Side-chain replacements in a minibinder against a cyanobacterial PIN domain protein

The target was a PIN domain-containing protein from Cyanophyceae, possibly a single domain of a longer chain. Its site was a mainly helical surface, with a hydrophobic patch bordered by arginines, glutamines and other polar residues.

Target sequence: MIKAIIADTIPLYALVDSSDQYYGKARSELLKIQQLKIQVIIPYPIALECYSLVLYRLGNQNAHRFAQQIKDSAQLIQPTNEDYHLAWQKIKQYSDQKITLFDAVTATISQRLNYPVWTYDYHFDLMSIPIWRDS

Starting binder, 64 residues: NYAFQYMPFALFLSDDVYEEYMKMAAEFKKKHGKEDNIGEKFAKLMKKFMKKHSDQYQAFLALN

Backbone model:
Amino acid sequence: MIKAIIADTIPLYALVDSSDQYYGKARSELLKIQQLKIQVIIPYPIALECYSLVLYRLGNQNAHRFAQQIKDSAQLIQPTNEDYHLAWQKIKQYSDQKITLFDAVTATISQRLNYPVWTYDYHFDLMSIPIWRDS
Amino acid sequence: NYAFQYMPFALFLSDDVYEEYMKMAAEFKKKHGKEDNIGEKFAKLMKKFMKKHSDQYQAFLALN
């Protein structure tokens, strides 16, 4: 039984931008996540990345509301120094792939906590990181 | 937590209704924040809120 998932930027952003190709999918999955009582854990780097996207694409009001809601209702975690060290190793290990440090640190946290990642990015499959999928 | 699922709807709200939502959510947390069934109680509160603001809720649903 899955107790928690580690959120990536892609589904988080899609939840709040109706023009995003994953808008409907992310909203449907959020309902299922709530029904299954799965906790959504958001690494702080991911929250910062998502806030920046909301700010530049959807404007100040949406970004400020996003920040308010995340602060009040999300489970935010800071990566450890070791999480970042291991993230750099993942960048070297997969140097033939365009893997961001955001992806790498998220993957490292997933491995440390033993929770799957909520994402639509195939790079997590390439890194052999379990992806949570609506079944 | 129990309120995260409502984030997309909250961001969709008009300014006045968003302020009403934030006040309602803050008062709810103060009153019920340590209760085991907080999620069920908040869901009931949100059902009433969505009925009160049904025009905005229906517009939100139509975005799909």
């Amino acid at each position: 039984m899955i107790k928690a998932i580690i959120a990536d930027t892609i589904p988080l952003y899609a939840l709040v931008d109706s023009s995003d190709q994953y808008y409907g999918k992310a909203r449907s999955e959020l309902l299922k996540i709530q029904q299954l009582k799965i906790q959504v854990i958001i690494p702080y780097p991911i929250a910062l990345e998502c806030y920046s996207l909301v700010l530049y694409r959807l404007g100040n009001q949406n970004a400020h509301r996003f920040a308010q809601q995340i602060k009040d209702s999300a489970q935010l975690i800071q990566p450890t120094n070791e999480d970042y060290h291991l993230a750099w190793q993942k960048i070297k290990q997969y140097s033939d792939q365009k893997i961001t440090l955001f992806d790498a640190v998220t993957a490292t946290i997933s491995q440390r906590l033993n929770y799957p990642v909520w994402t639509y990015d195939y790079h997590f499959d390439l890194m052999s990181i379990p992806i949570w999928r609506d079944s | 937590n129990y309120a995260f699922q409502y984030m997309p709807f909250a961001l969709f709200l008009s300014d006045d209704v968003y302020e009403e939502y934030m006040k309602m959510a803050a008062e709810f947390k103060k009153k019920h924040g340590k209760e085991d069934n907080i999620g069920e109680k908040f869901a009931k509160l949100m059902k009433k809120f969505m009925k009160k603001h049904s025009d905005q809720y229906q517009a939100f649903l139509a975005l799909n």

Nothing was tested at the bench; all structures and effects on binding were computed predictions.

At the start, the binder's first helix covered the hydrophobic patch. Its F4 lay against target L30, V40, I42, S73 and A74, its M7 against F66, Q69 and I70, its P8 against L15 and L30, and its L11 against V16, R65, F66 and Q69. The second helix engaged target R65, Q68 and Q69, and the fourth reached S18, Y23 and R27. Each variant was made from, and compared with, the best design so far, called the incumbent. Replacements always refer to the binder.

For Q5→K and M7→I, the predicted binding outlook was strongly negative. In the first helix, Q5 had rested on target Q34 and M7 on the patch around F66. The variant could not be placed reliably, so its contacts were unknown. Branched isoleucine may have fitted poorly where flexible methionine lay, but the new positive charge could also have been responsible.

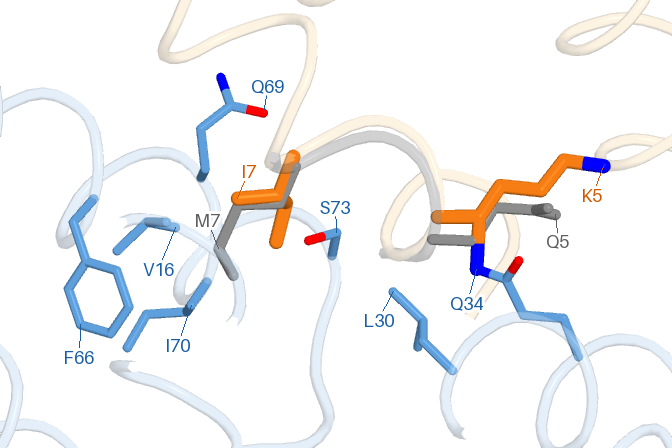
M7→I and Q5→K near target Q34, F66, Q69 and I70, with old side chains gray, new ones orange and target residues blue. Each close-up shows one of several predicted models, with close polar atoms joined by dashes; the text follows the consensus of the predictions, so the two can differ.

The F4→Y and L11→F variant was predicted to bind far less strongly than the incumbent. Both first-helix residues had been nestled against the target, F4 around V40 and L11 between V16 and F66. No dependable pose emerged, which suggested little room for an added hydroxyl at the first position, a bulky ring at the second, or both.

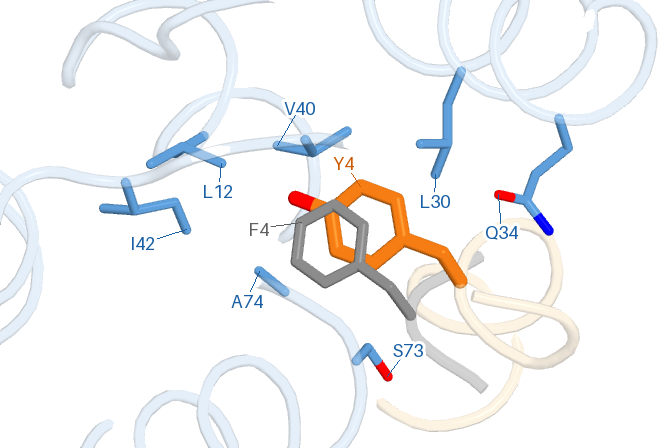
F4→Y among target L30, V40, I42, S73 and A74.

L61→V and N64→F, near the binder's C terminus, brought modelled binding down relative to the incumbent. Position 61 only grazed target R27 with either side chain. N64 had skimmed target Y23, G24 and R27, whereas F64 settled against R27 and S28. This closer contact did not explain the decline.

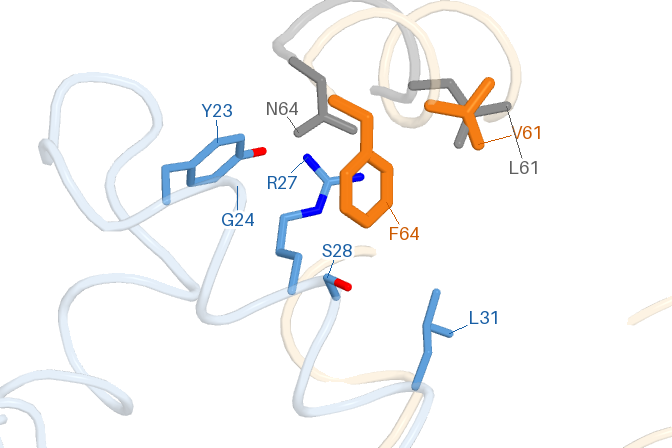
N64→F and L61→V near target Y23, R27 and S28.

With L13→N and L63→E in place, the binder was predicted to underperform the incumbent by a wide margin. L13, in the loop after the first helix, had hydrogen-bonded to target R65 through its backbone, and L63 had lain against target S18 and Y23. The new arrangement was unresolved. Polar substitutes may have unsettled the loop or removed useful nonpolar cover from the tyrosine.

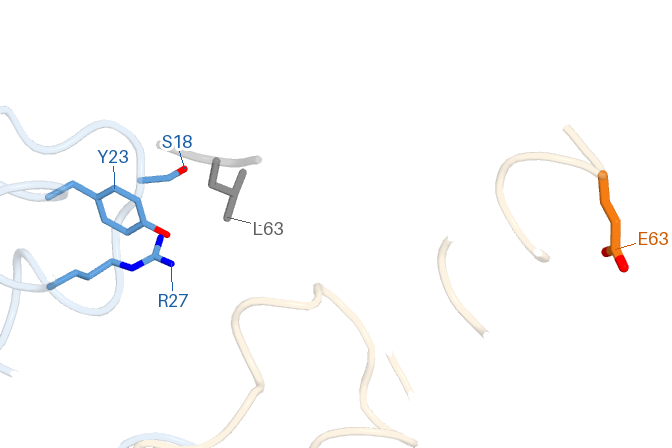
L63→E, overlaid on the incumbent's pose, near target S18, Y23 and R27.

With D15→N and F60→H, the modelled binder held the target much less firmly. D15 in the second helix had formed a salt bridge with target R65, and F60 in the fourth had leaned on target R27. Neutral asparagine cannot preserve an ion pair, a plausible cost, though without a trustworthy structure it could not be separated from the histidine's effect.

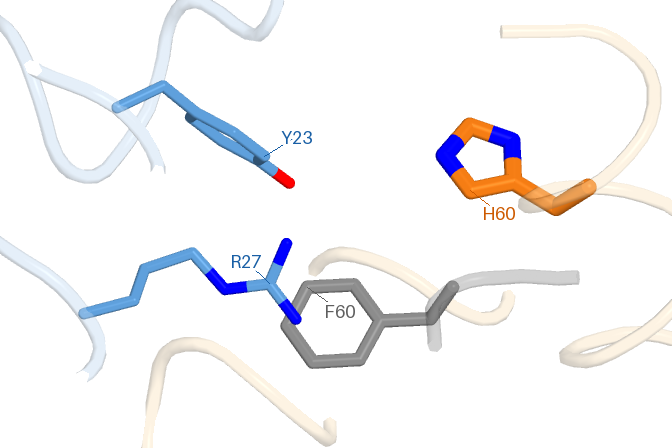
F60→H, overlaid on the incumbent's pose, beside target Y23 and R27.

The computed outlook for N1→L, F4→Y, F60→Y and L63→V was strongly negative. Binder N1 had hydrogen-bonded to the backbone of target D72 and S73, while the other three had supplied nonpolar contact. Leucine has no hydrogen-bonding side chain, the tyrosines added hydroxyls and valine shortened the reach toward target Y23. Any of these might have mattered, as the pose was uncertain.

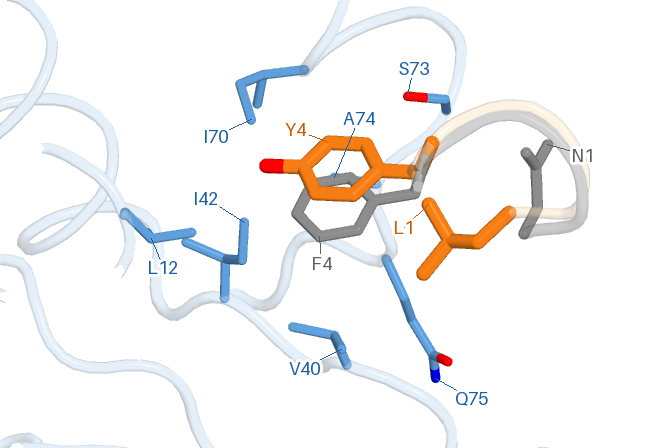
F4→Y and N1→L, overlaid on the incumbent's pose, near target V40, I42 and S73.

The variant carrying N1→T, Q5→T, P8→I and F60→G was expected to bind far less strongly. It had no well-defined position on the target. Compact P8 had fitted against target L15 and L30, where isoleucine may have been too large. Glycine also left no side chain to meet target R27, and both glycine and threonine tend to weaken helices.

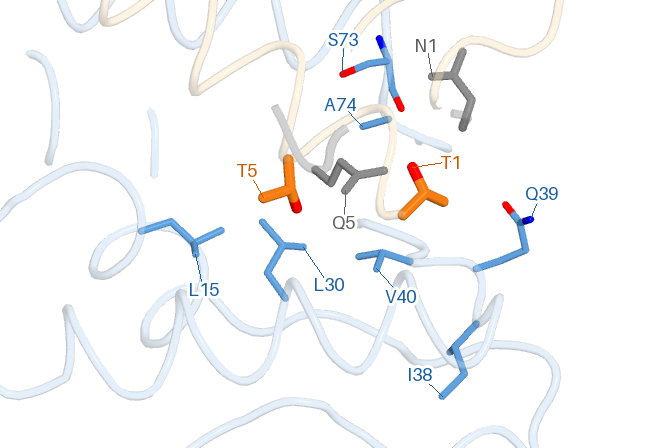
N1→T and Q5→T, overlaid on the incumbent's pose, near target L30, V40 and S73.

N1→Y and M22→Y on the binder lowered predicted binding. Y1 still touched target S73 but lacked the hydrogen bonds that N1 had made to D72 and S73. In the second helix, Y22 rested on target Q68, which methionine had only brushed. The lost terminal bonds may have outweighed that added contact.

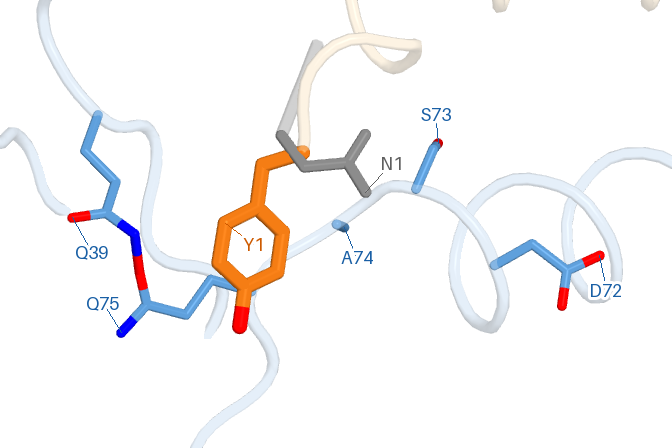
N1→Y beside target D72, S73 and A74.

With A3→S, L11→M, L13→R and L63→I in place, the binder fell far short of the incumbent in the prediction. A3 had hardly reached target S73, whereas L11 and L13 both held target R65 through their backbones and L63 met target Y23. No reliable complex was obtained. Repulsion between the new arginine and target R65 was one possibility, and altered shape at position 11 or 63 another.

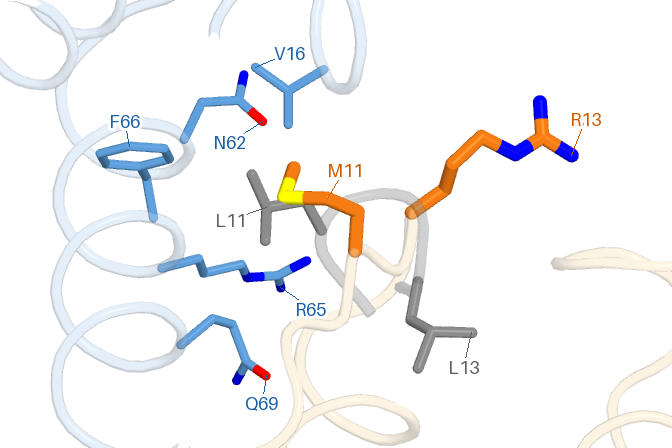
L11→M and L13→R, overlaid on the incumbent's pose, near target V16, R65 and F66.

With Q5→A and E35→D, the binder was predicted to hold the target more firmly. A5 kept the contact with target Q34 and added one with L30. Nearby, binder Y6 gained a hydrogen bond to target Q34, although binder F4 drew away from target I42. Small, helix-favoring alanine may have let the first helix seat better. Loop position 35 had no persistent target contact before or after, but an indirect contribution could not be excluded. Both replacements passed into the new incumbent.

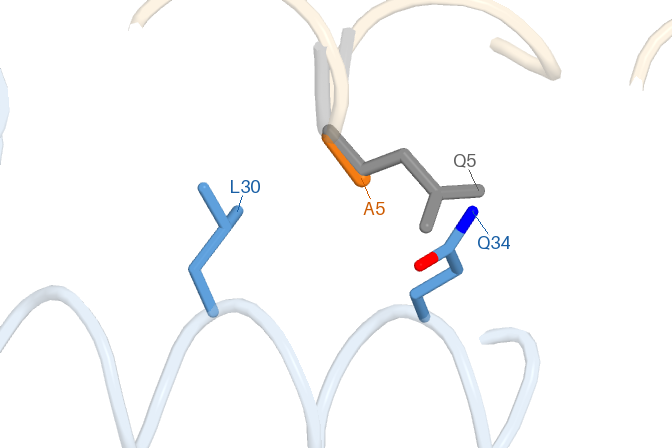
Q5→A beside target L30 and Q34.

For A3→E, A5→L, M7→Q and F12→M, the modelled outlook was strongly negative. A3 and F12 had been marginal to the interface, but A5 had sat against target L30 and Q34, and M7 against L15, F66 and Q69. New contacts could not be assigned. Crowding at position 5, or a polar amide on the hydrophobic patch at position 7, offered possible explanations.

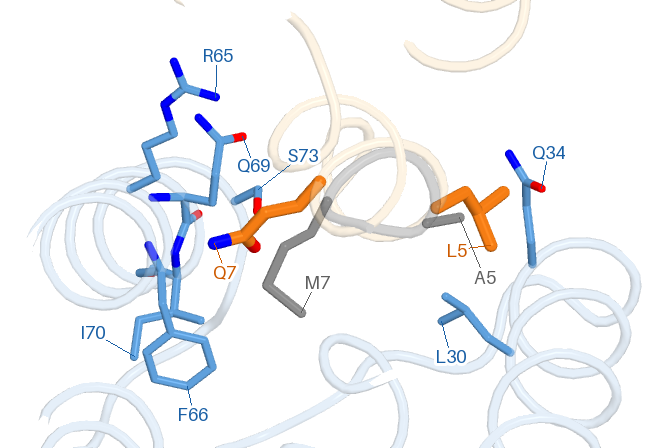
M7→Q and A5→L, overlaid on the incumbent's pose, near target L30, Q34, F66 and Q69.

The P8→V and A10→T variant was computed to bind much less strongly. P8 had been tucked against target L15, R27 and L30, and A10 against Q69. Both substitutes branch close to the backbone, which may have distorted the first helix or held it off the surface, although the pose was too uncertain to show this.

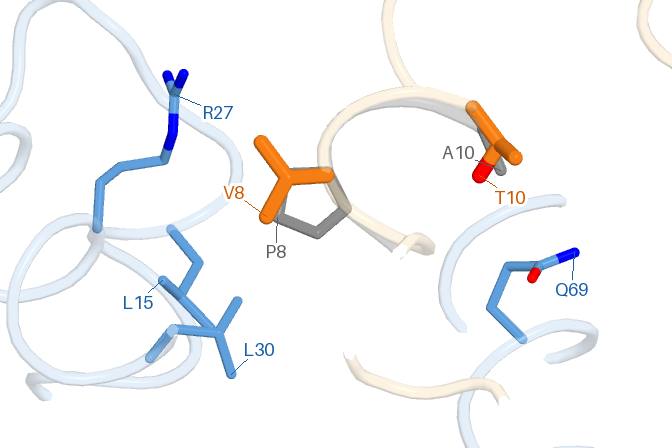
P8→V and A10→T, overlaid on the incumbent's pose, near target L15, L30 and Q69.

L13→K and F60→W sent predicted binding sharply down from the incumbent's level. The backbone of L13 had bonded to target R65, and the ring of F60 had lain along target R27. The variant found no convincing placement. Lysine may have brought unwelcome positive charge near the first arginine, or tryptophan too much bulk against the second.

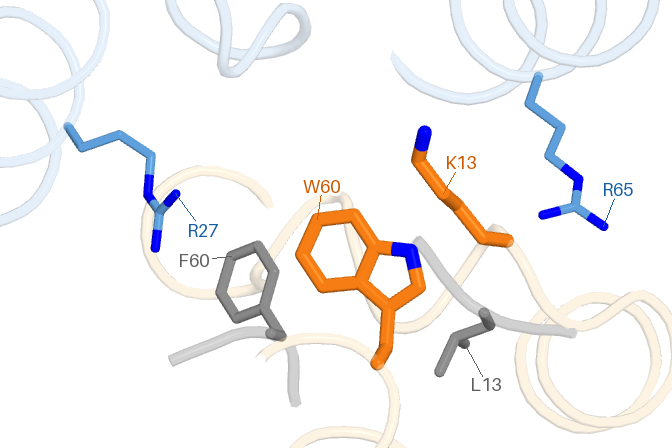
L13→K and F60→W, overlaid on the incumbent's pose, with target R27 and R65.

With F4→H, A10→V, L11→P and F60→Y in place, the modelled binder greatly underperformed the incumbent. The original residues had touched target L30, Q69, V16 and R27, respectively, among others; their successors could not be located with confidence. Proline late in the first helix probably disturbed the backbone presented to target R65, and histidine was a more polar partner for the hydrophobic patch.

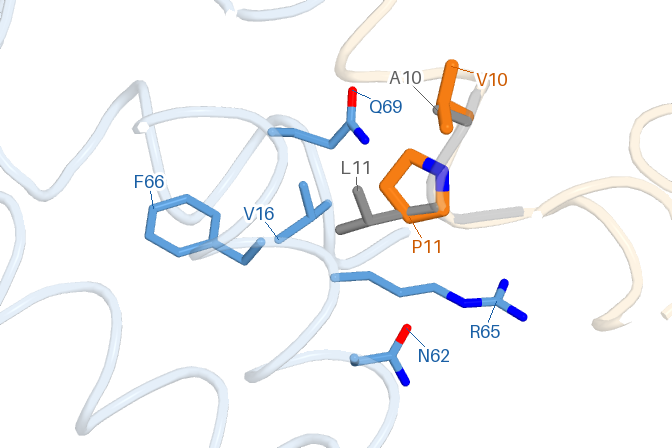
L11→P and A10→V, overlaid on the incumbent's pose, near target V16, R65 and Q69.

With N1→Y, P8→I, L11→H and D15→S, the binder was expected to hold the target far less firmly. These positions had provided the hydrogen bonds to target D72 and S73, nonpolar contact with L15 and V16, and the salt bridge to R65. With so much altered and no credible pose, the loss could not be traced to one replacement.

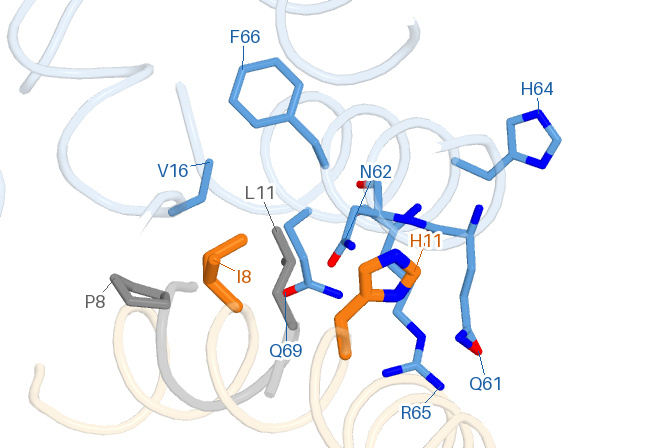
L11→H and P8→I, overlaid on the incumbent's pose, with target V16, R65, F66 and Q69.

For F12→H, I38→A, K44→A and N64→M, the predicted binding outlook was positive. Terminal N64 had only brushed target S18 and Y23, whereas M64 lay against R27, whose long aliphatic stem can suit a flexible nonpolar partner. H12 lightly approached target V16 and Y23 as well as R65, which F12 had grazed. Positions 38 and 44, in the third helix, made no lasting target contact, and binder L11 lost contact with target F66 and Q69. M64 may have helped, but F64 had also reached R27 in a less favored variant, so the contacts gave only a partial explanation. All four replacements were carried forward.

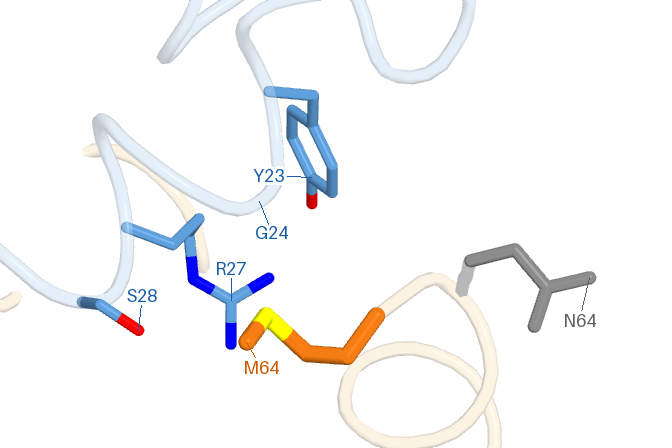
N64→M near target Y23, G24, R27 and S28.

The V17→T and F60→Q variant was predicted to bind more strongly than this incumbent. Q60 kept the contact that F60 had made with target R27 and added a hydrogen bond, which an amide oxygen can readily accept from arginine. Position 17, in the second helix, stayed out of steady contact. Elsewhere, binder H12 gained a hydrogen bond to the backbone of target L15 and settled on V16, while binder L11 regained target Q69. In exchange, binder A5, M7 and L63 lost target L30, F66 and S18, respectively. The bond to R27 was a plausible source of the gain, though Q60 was never tested alone. This variant became the incumbent.

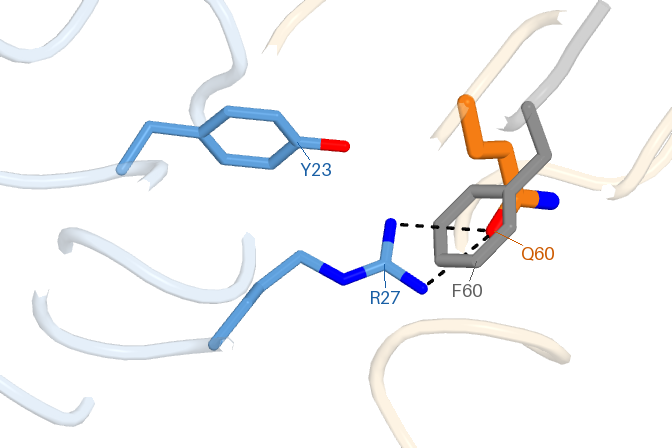
F60→Q beside target Y23 and R27.

N1→D and M22→S on the binder moved computed binding down. D1 remained against target S73 but lost the hydrogen bond between their backbones, perhaps because its negative charge sat poorly near target D72. S22 only skimmed target Q68, where M22 had also brushed Q69 and D72, and serine may have weakened the second helix. New contacts from binder M7 to target I70 and binder Y18 to target Q68 evidently did not compensate.

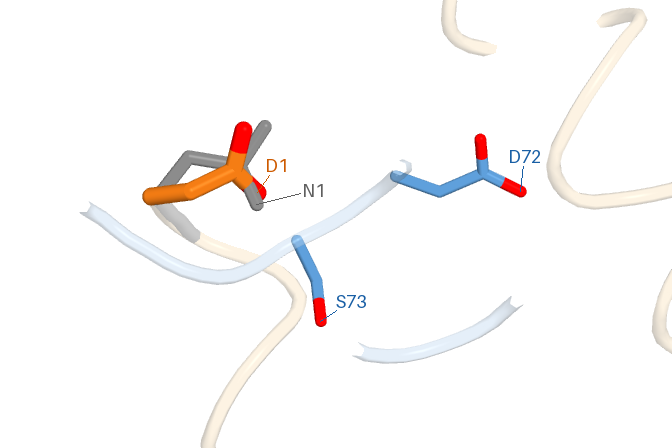
N1→D beside target D72 and S73.

With M7→F, H12→F, L13→K and Y18→F in place, the binder was predicted to trail the incumbent by a large margin. H12 had hydrogen-bonded to the backbone of target L15, and Y18 to target Q68 and Q69; a phenylalanine side chain could do neither. Extra bulk where M7 met target Q69, or lysine near target R65, might also have contributed. The new pose was too doubtful to decide among them.

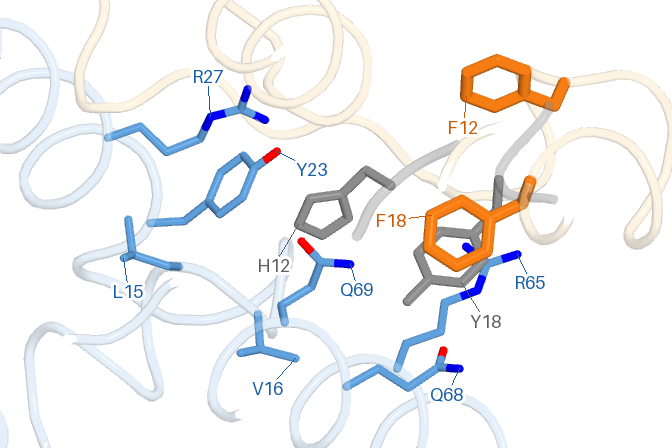
H12→F and Y18→F, overlaid on the incumbent's pose, near target L15, V16, Q68 and Q69.

The best design overall was therefore the V17→T and F60→Q variant, which also inherited Q5→A, E35→D, F12→H, I38→A, K44→A and N64→M. It was predicted to bind far better than the starting design, with a confidently modelled interface.

Final binder sequence: NYAFAYMPFALHLSDDTYEEYMKMAAEFKKKHGKDDNAGEKFAALMKKFMKKHSDQYQAQLALM

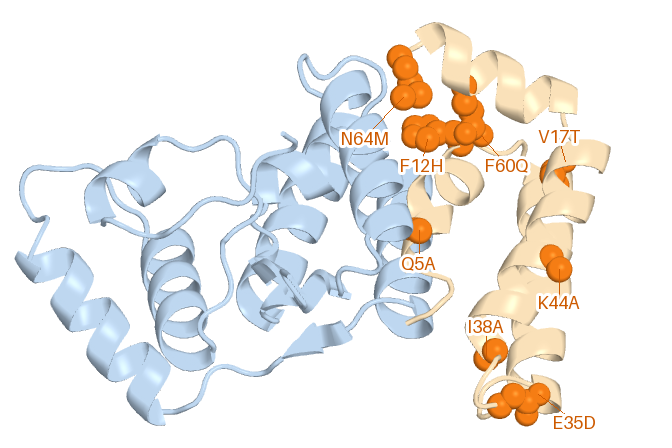
The whole final complex, with the target pale blue, the binder pale orange and side chains that differ from the start as orange spheres.

Taken together, the predictions favored a first helix closely fitted to the target's hydrophobic patch and its edge, with binder F4 against target L30, V40 and I42, compact P8 against L15 and L30, M7 against Q69, and L11 against V16. A small residue at binder position 5 went with a hydrogen bond from binder Y6 to target Q34. Around this core they favored polar partners: N1 bonded to target S73, H12 to the backbone of target L15, Y18 to target Q68 and Q69, and Q60 to target R27. Target R65 was held by acidic D15 and the backbone of binder residues 11 and 13, while nonpolar L63 and M64 covered the surface around target Y23.

The predictions disfavored variants with more polar rings at binder position 4, branched residues at 8 or 10, substitutes for M7, L11 or L63, polar or basic residues at 13, or the loss of N1 or the acid at 15. Because every variant combined replacements, each of these preferences remained an inference about the individual position.